Scientist: What surface does this 82-residue minibinder cover? Its target is a TPM domain-containing protein from candidate-phylum bacteria.

Target sequence: MKFSGLLLKESLKDESVLDSVKITKTEIWNNVKNAVENQPKNWTAIFFEFEGTEDEADIKAEIMSRALRGLWYLNFSGNEKIYVVFPDNKFYKYQKGDKEKRQEAIDYGLTIGIPQDQLDWGE

Starting binder: SKSPLEQVIETIEEKFGGDVEAFLEYLREKGLEVSEMLRRAIEVVVELFEKNELRSGGRKDFFKLVDARFAEELREILRKLQ

Here is the predicted structure of the unmutated complex.
């Protein structure tokens, strides 16, 4: 199964996790208006892919969670499930279109200090 | 030289016949409870090893990721095996 996702390079305190993904696109986002006080104003968006089973994806989500700095998140999805990964060993895995679970993940991001307008991943 | 994860996988294969649950029970008897995520990772890696799939695609990179992420726990496991 192929998974695809997005992370910001500046969100990683351990960039070695990138060795385990295929980078498909890199974009520089300059002067990000909704960046908060302890985030930089220019972000490097990394679009990535990896192949594996759902069990492998669960393990990778945990590892990526530990590689994130606070106040950041990343997301990736397979065919039917979305992973939203937060710092400190926390992630959500839910069916695409599950608005209740999406809202749970948004609420969690708010509790750890991520601005609501950054919590805008696809489905 | 062999990484900690390689040594653990070899021990499971050579001394426990690939039976991860028996291996984990042995560790519990020695006072070591393996973390849930490392347990799941060991099960995946053993399965890939037995299917001869560790060298295909991104599975080699997955092995390295697990080995690096759990290195300290894996070393603790190896100390219990001495």
């Amino acid at each position: 199964m192929k998974f695809s996702g997005l992370l910001l390079k500046e969100s990683l305190k351990d960039e070695s996790v990138l060795d385990s993904v295929k980078i498909t696109k890199t974009e520089i986002w300059n002067n990000v208006k909704n960046a908060v006080e302890n985030q930089p104003k220019n972000w490097t968006a990394i679009f990535f892919e990896f192949e594996g089973t759902e069990d492998e994806a669960d393990i990778k989500a945990e590892i990526m969670s530990r590689a994130l700095r606070g106040l950041w998140y990343l997301n990736f999805s397979g065919n039917e499930k979305i992973y939203v990964v937060f710092p400190d060993n926390k992630f959500y895995k839910y069916q695409k279109g599950d608005k209740e679970k999406r809202q749970e993940a948004i609420d969690y991001g708010l509790t750890i200090g991520i601005p609501q307008d950054q919590l805008d991943w696809g489905e | 030289s062999k990484s900690p994860l390689e040594q653990v996988i070899e021990t499971i294969e050579e001394k426990f016949g690939g039976d991860v649950e028996a291996f984990l029970e042995y560790l519990r008897e020695k006072g070591l409870e393996v973390s849930e995520m490392l347990r799941r990772a060991i099960e995946v890696v053993v399965e890939l090893f037995e299917k001869n799939e560790l060298r295909s695609g991104g599975r080699k990179d997955f092995f390295k990721l697990v080995d690096a992420r759990f290195a300290e726990e894996l070393r603790e496991i190896l100390r219990k095996l001495q």

Colleague: A mostly helical patch, where the target's hydrophobic Val17, Ile59 and Ile63 lie among charged Asp55, Glu56, Glu62 and Arg66. The binder faces it with helices 3 and 4 and a loop. All structures and outcomes here are computed rather than measured, so real binding may differ.

Scientist: Does p.Arg59His/p.Phe62Tyr in the binder improve binding, or is it a liability?

Colleague: It's predicted to be a major liability. Loop residue Arg59 forms a salt bridge with target Glu56, and Phe62 in helix 4 rests against target Glu56 and Ile59. The candidate has no reliable placement, and the pair alone can't tell us which substitution is responsible.

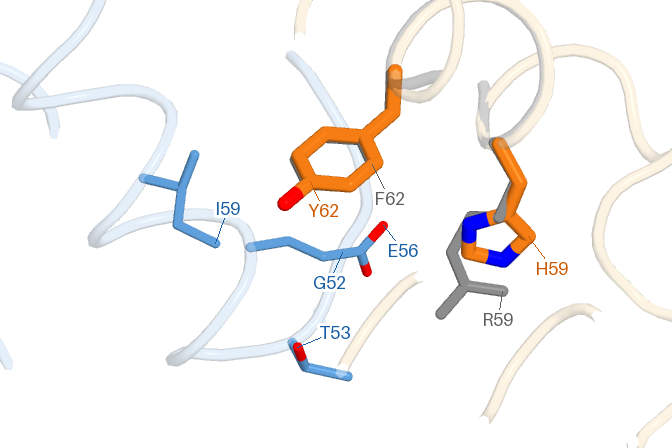
Binder p.Arg59His/p.Phe62Tyr near target Glu56 and Ile59, with old side chains gray, new ones orange and target residues blue. Dashes in these pictures mark polar contacts in a single prediction; the text goes by what most predictions agree on, which may be fewer bonds.

Scientist: How would you classify p.Phe62Tyr alone?

Colleague: As strongly affinity-reducing in the prediction. The packing against target Glu56 and Ile59 again gives way to an uncertain arrangement. Perhaps the site has no room for the added hydroxyl.

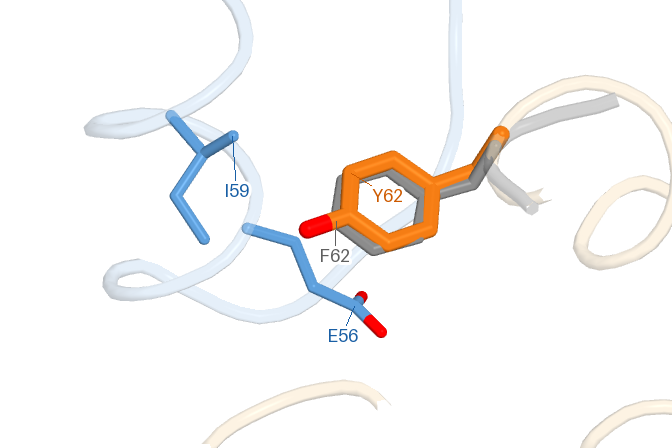
Binder p.Phe62Tyr beside target Glu56 and Ile59.

Scientist: Up, down or flat for p.Val44Ser?

Colleague: Predicted binding goes down. Val44 in helix 3 touches target Glu56 and Ile59, while the serine candidate can't be docked with confidence. A small polar residue probably gives up useful nonpolar contact.

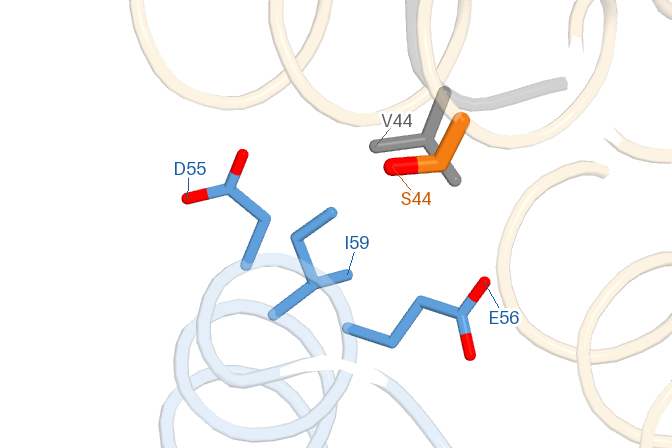
Binder p.Val44Ser beside target Asp55, Glu56 and Ile59.

Scientist: Suppose I claim p.Arg59His/p.Arg69Trp binds better than the parent sequence, still our starting design. Do you agree?

Colleague: I agree, it's predicted to bind far better, and it becomes the parent sequence. Arg69 in helix 4 pairs with target Glu62 but sits near target Arg66, another positive charge. Tryptophan removes that repulsion and spreads across target Asp14, Val17, Ile63, Arg66 and Ala67. His59 trades the salt bridge to target Glu56 for a hydrogen bond, and binder Arg40 switches from target Asp55 to Glu62. The broad ring plausibly helps, but neither substitution is isolated.

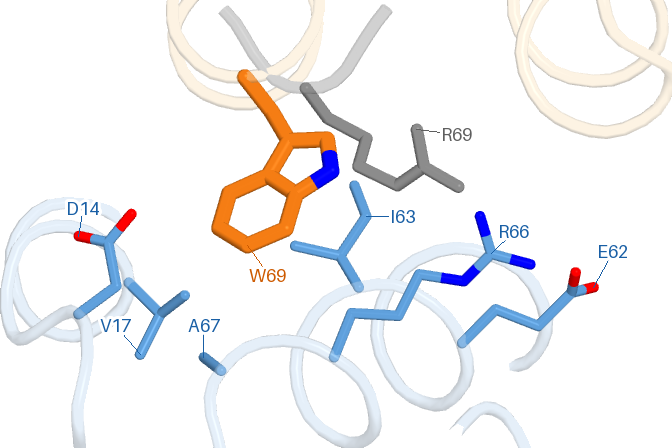
Binder p.Arg69Trp among target Asp14, Val17, Glu62, Ile63, Arg66 and Ala67.

Scientist: Is it true that p.Val44Ser/p.Phe62Val would impair recognition?

Colleague: True, modelled recognition is badly impaired. Both original residues touch target Ile59, and no dependable complex emerges with their replacements. Shrinking both probably leaves that isoleucine poorly covered.

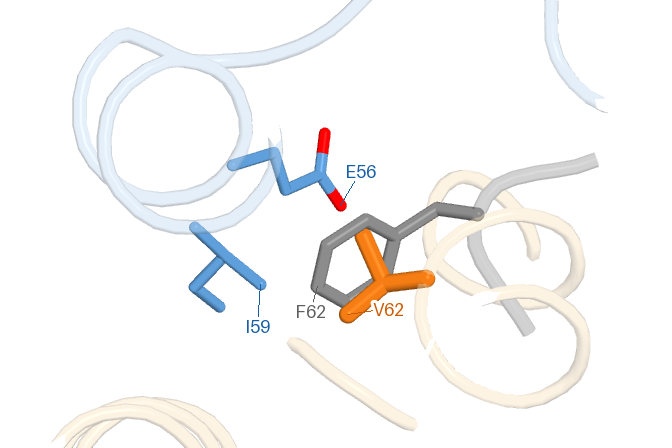
Binder p.Phe62Val beside target Glu56 and Ile59.

Scientist: Is p.Met37Asn/p.Arg40Lys an improvement or a liability?

Colleague: A predicted liability. In helix 3, Met37 lies against target Glu62 and Arg66, whereas asparagine only grazes target Glu62 and Asn89. Lys40 keeps arginine's contacts with target Ile59 and Glu62, so I suspect the lost packing at binder position 37.

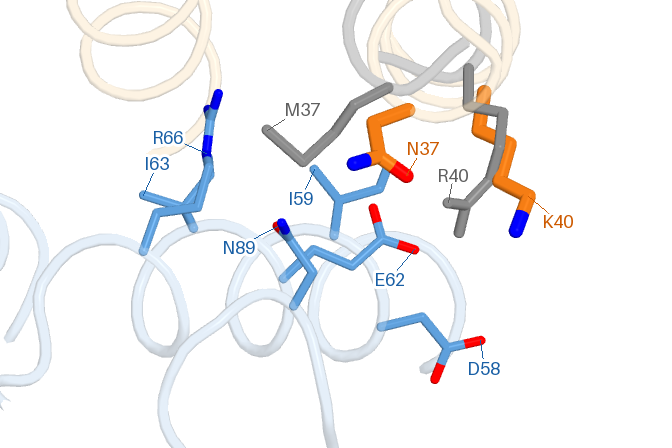
Binder p.Met37Asn/p.Arg40Lys near target Ile59, Glu62, Arg66 and Asn89.

Scientist: Is p.Val44Ile affinity-enhancing, affinity-reducing or neutral?

Colleague: Affinity-enhancing, by prediction, and it's carried forward. Valine touches target Ile59, while the longer isoleucine meets target Asp55. Binder Ala41 also loses its packing against target Ile59, so the contacts don't readily explain the gain.

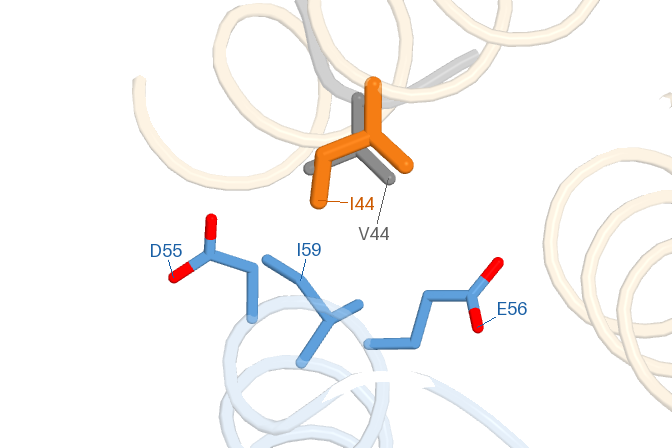
Binder p.Val44Ile beside target Asp55, Glu56 and Ile59.

Scientist: Which way does binding move with p.Glu6Met/p.Met37Leu?

Colleague: Up, in the model, and both substitutions join the parent sequence. Where Met37 meets target Glu62 and Arg66, leucine meets target Ile59, Glu62 and Ile63, a good chemical match for a branched hydrocarbon. Binder Asp61 also gains contacts with target Ser20 and Phe50, plus a hydrogen bond to the backbone of target Glu51. Position 6 in helix 1 makes no consistent target contact either way. Leucine is the likelier contributor, though the pair can't prove it.

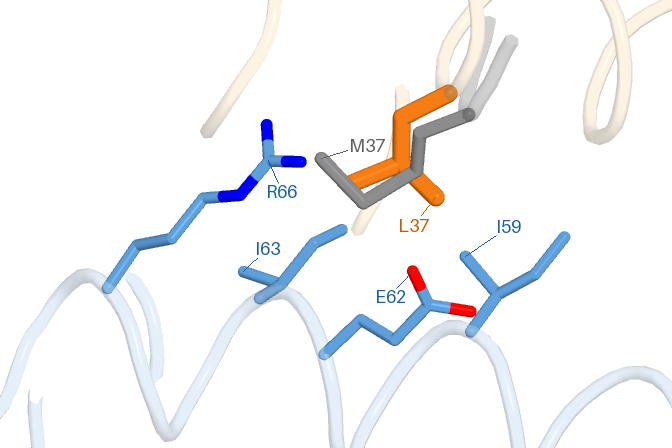
Binder p.Met37Leu among target Ile59, Glu62, Ile63 and Arg66.

Scientist: Agree or disagree: p.Arg40Lys binds better than this parent sequence?

Colleague: I disagree; predicted binding is about equal, so arginine stays. Either long, positive side chain lies along target Ile59 and forms a salt bridge with target Glu62. That adds to the suspicion on asparagine in the earlier pair, although the background differs.

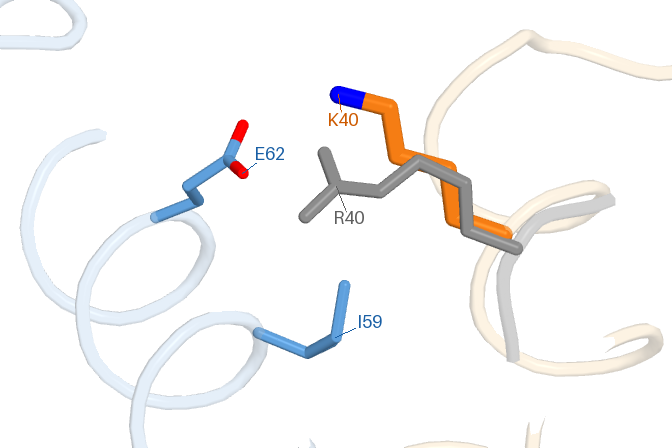
Binder p.Arg40Lys beside target Ile59 and Glu62.

Scientist: Would p.Ala41Tyr impair recognition?

Colleague: Yes, it's expected to do so severely. Ala41 in helix 3 only brushes target Ile59, and with tyrosine the binder's placement becomes uncertain. The gap is probably too small for a ring.

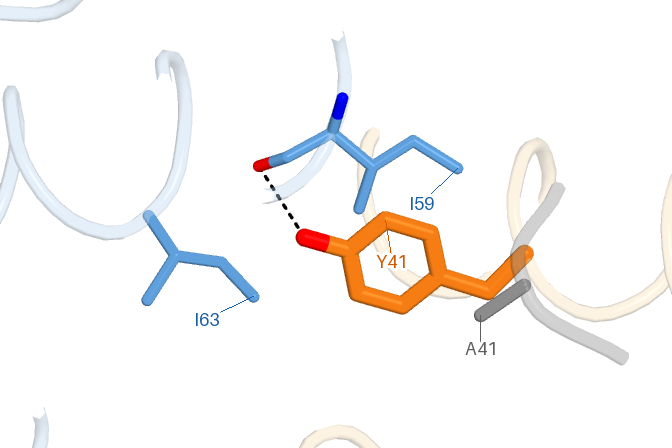
Binder p.Ala41Tyr beside target Ile59 and Ile63.

Scientist: Does p.Arg40Ile/p.Leu65Phe help binding or hurt it?

Colleague: It hurts predicted binding greatly, leaving no trustworthy complex. Isoleucine can't reproduce Arg40's salt bridge to target Glu62. Leu65 in helix 4 nestles against target Ser20, Lys60 and Ile63, where phenylalanine may be too bulky. Either substitution could be responsible.

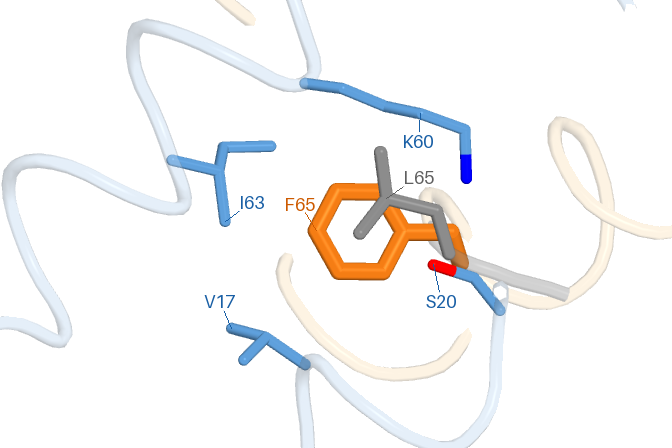
Binder p.Leu65Phe among target Val17, Ser20, Lys60 and Ile63.

Scientist: What class does p.Phe62Gln fall into?

Colleague: Strongly affinity-reducing, as computed. The ring covering target Glu56 and Ile59 is gone, and the candidate finds no convincing position. A flexible polar amide seems a poor substitute for that flat, nonpolar face.

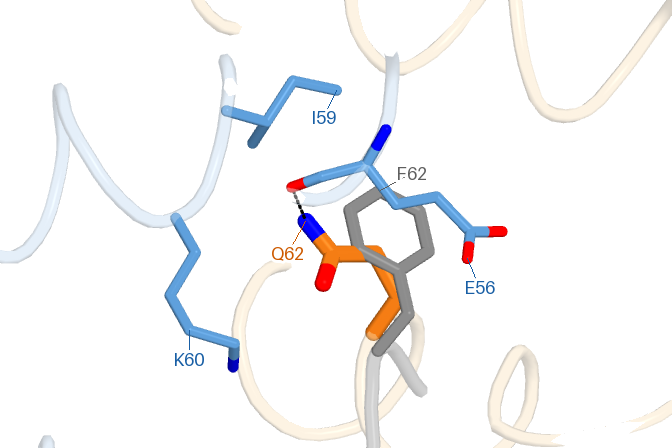
Binder p.Phe62Gln beside target Glu56, Ile59 and Lys60.

Scientist: And p.Ala68Ser/p.Trp69Arg: up, down or flat?

Colleague: Far down, in the prediction. Position 68 in helix 4 only skims target Ser16 and Asp19 with either residue. Arginine keeps just target Ile63 from tryptophan's broad packing and returns a positive charge beside target Arg66. This supports the case for Trp69, though serine may contribute to the loss.

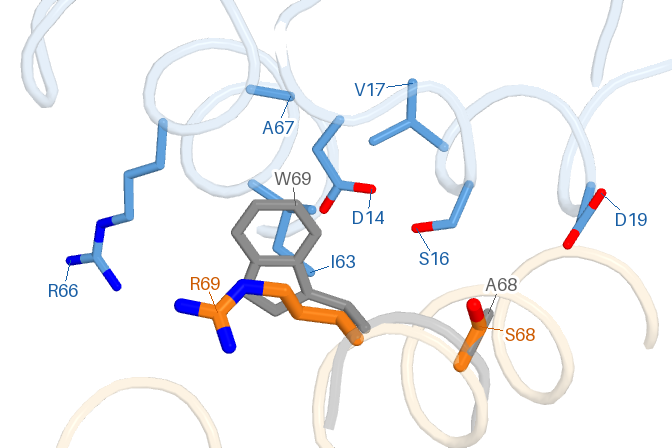
Binder p.Ala68Ser/p.Trp69Arg near target Ser16, Val17, Asp19, Ile63 and Arg66.

Scientist: Say I claim p.Arg40Met outdoes the parent sequence. Would you agree?

Colleague: No, it's predicted to bind far worse. Methionine loses the salt bridge to target Glu62 and scarcely reaches target Ile59. Since lysine is tolerated, positive charge appears to matter here.

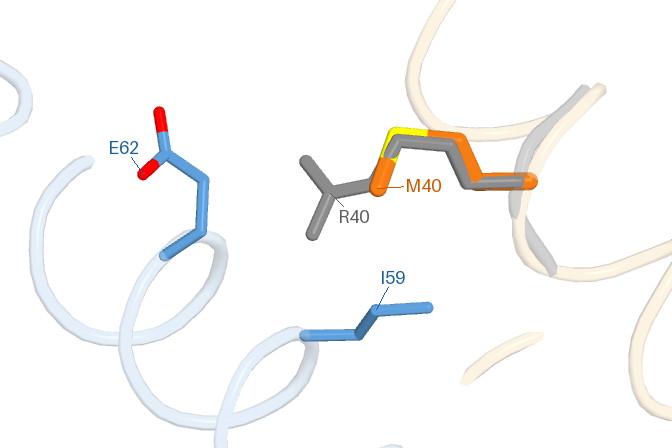
Binder p.Arg40Met beside target Ile59 and Glu62.

Scientist: True or false: p.Phe70Ala would impair recognition?

Colleague: True, according to the model. Phe70 in helix 4 leans on target Ile63, while alanine makes no lasting contact. Binder Trp69 also loses its packing against target Asp14, Val17 and Arg66, suggesting that Phe70 helps position its neighbour.

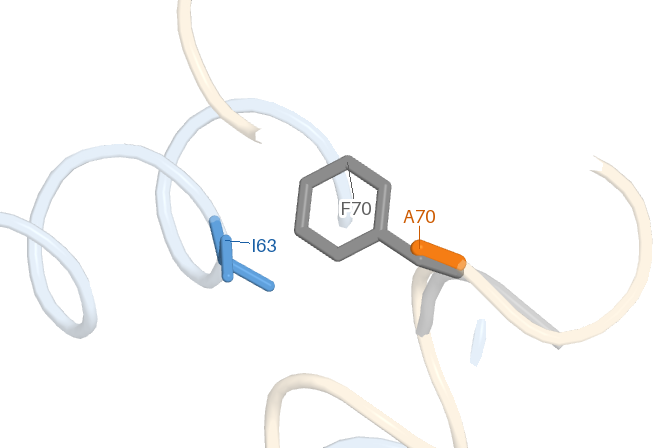
Binder p.Phe70Ala beside target Ile63.

Scientist: Is p.Phe62Leu/p.Lys64Glu a benefit or a liability?

Colleague: A large predicted liability. Leucine still touches target Glu56 and Ile59, but position 64 in helix 4 loses target Ser20. Binder Asp61 also lets go of target Phe50 and Glu51, and binder Leu37 of target Ile63. Leucine may seat the helix differently, or glutamate may be repelled by target Asp19; their effects can't be separated.

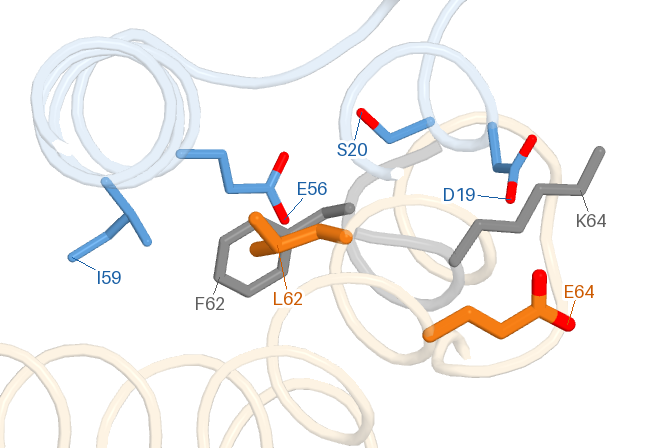
Binder p.Phe62Leu/p.Lys64Glu near target Asp19, Ser20, Glu56 and Ile59.

Scientist: Which candidate comes out best overall?

Colleague: The one carrying p.Glu6Met/p.Met37Leu/p.Val44Ile/p.Arg59His/p.Arg69Trp. It's predicted to bind far better than the start, with a confidently modelled interface.

Final binder: SKSPLMQVIETIEEKFGGDVEAFLEYLREKGLEVSELLRRAIEIVVELFEKNELRSGGHKDFFKLVDAWFAEELREILRKLQ

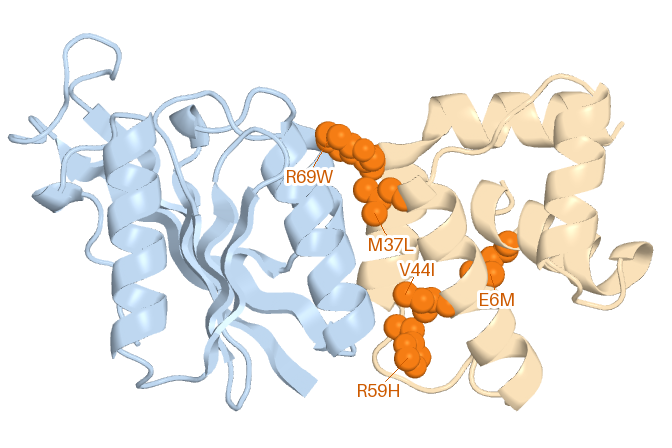
The whole final complex, with the target pale blue, the binder pale orange and side chains that differ from the start as orange spheres.

Scientist: So what does this target want from a binder?

Colleague: The predictions favor well-fitted hydrophobic cover over target Ile59 and Ile63, supplied by binder Leu37, Phe62, Leu65 and Phe70, with Trp69 extending it toward target Val17 and Arg66. Around that, they favor isoleucine at binder position 44 and a long positive side chain at 40 to pair with target Glu62. Binder His59 and Asp61 add hydrogen bonds, though their separate value is unknown.

They disfavor tyrosine or glutamine at binder position 62, a bulky ring at 41, serine at 44, loss of charge at 40 and trimming Phe70. With less certainty, because the substitutions come in pairs, they also argue against a short polar residue at 37, smaller aliphatic residues at 62, an acid at 64, a ring at 65, and a positive charge at 69 facing target Arg66.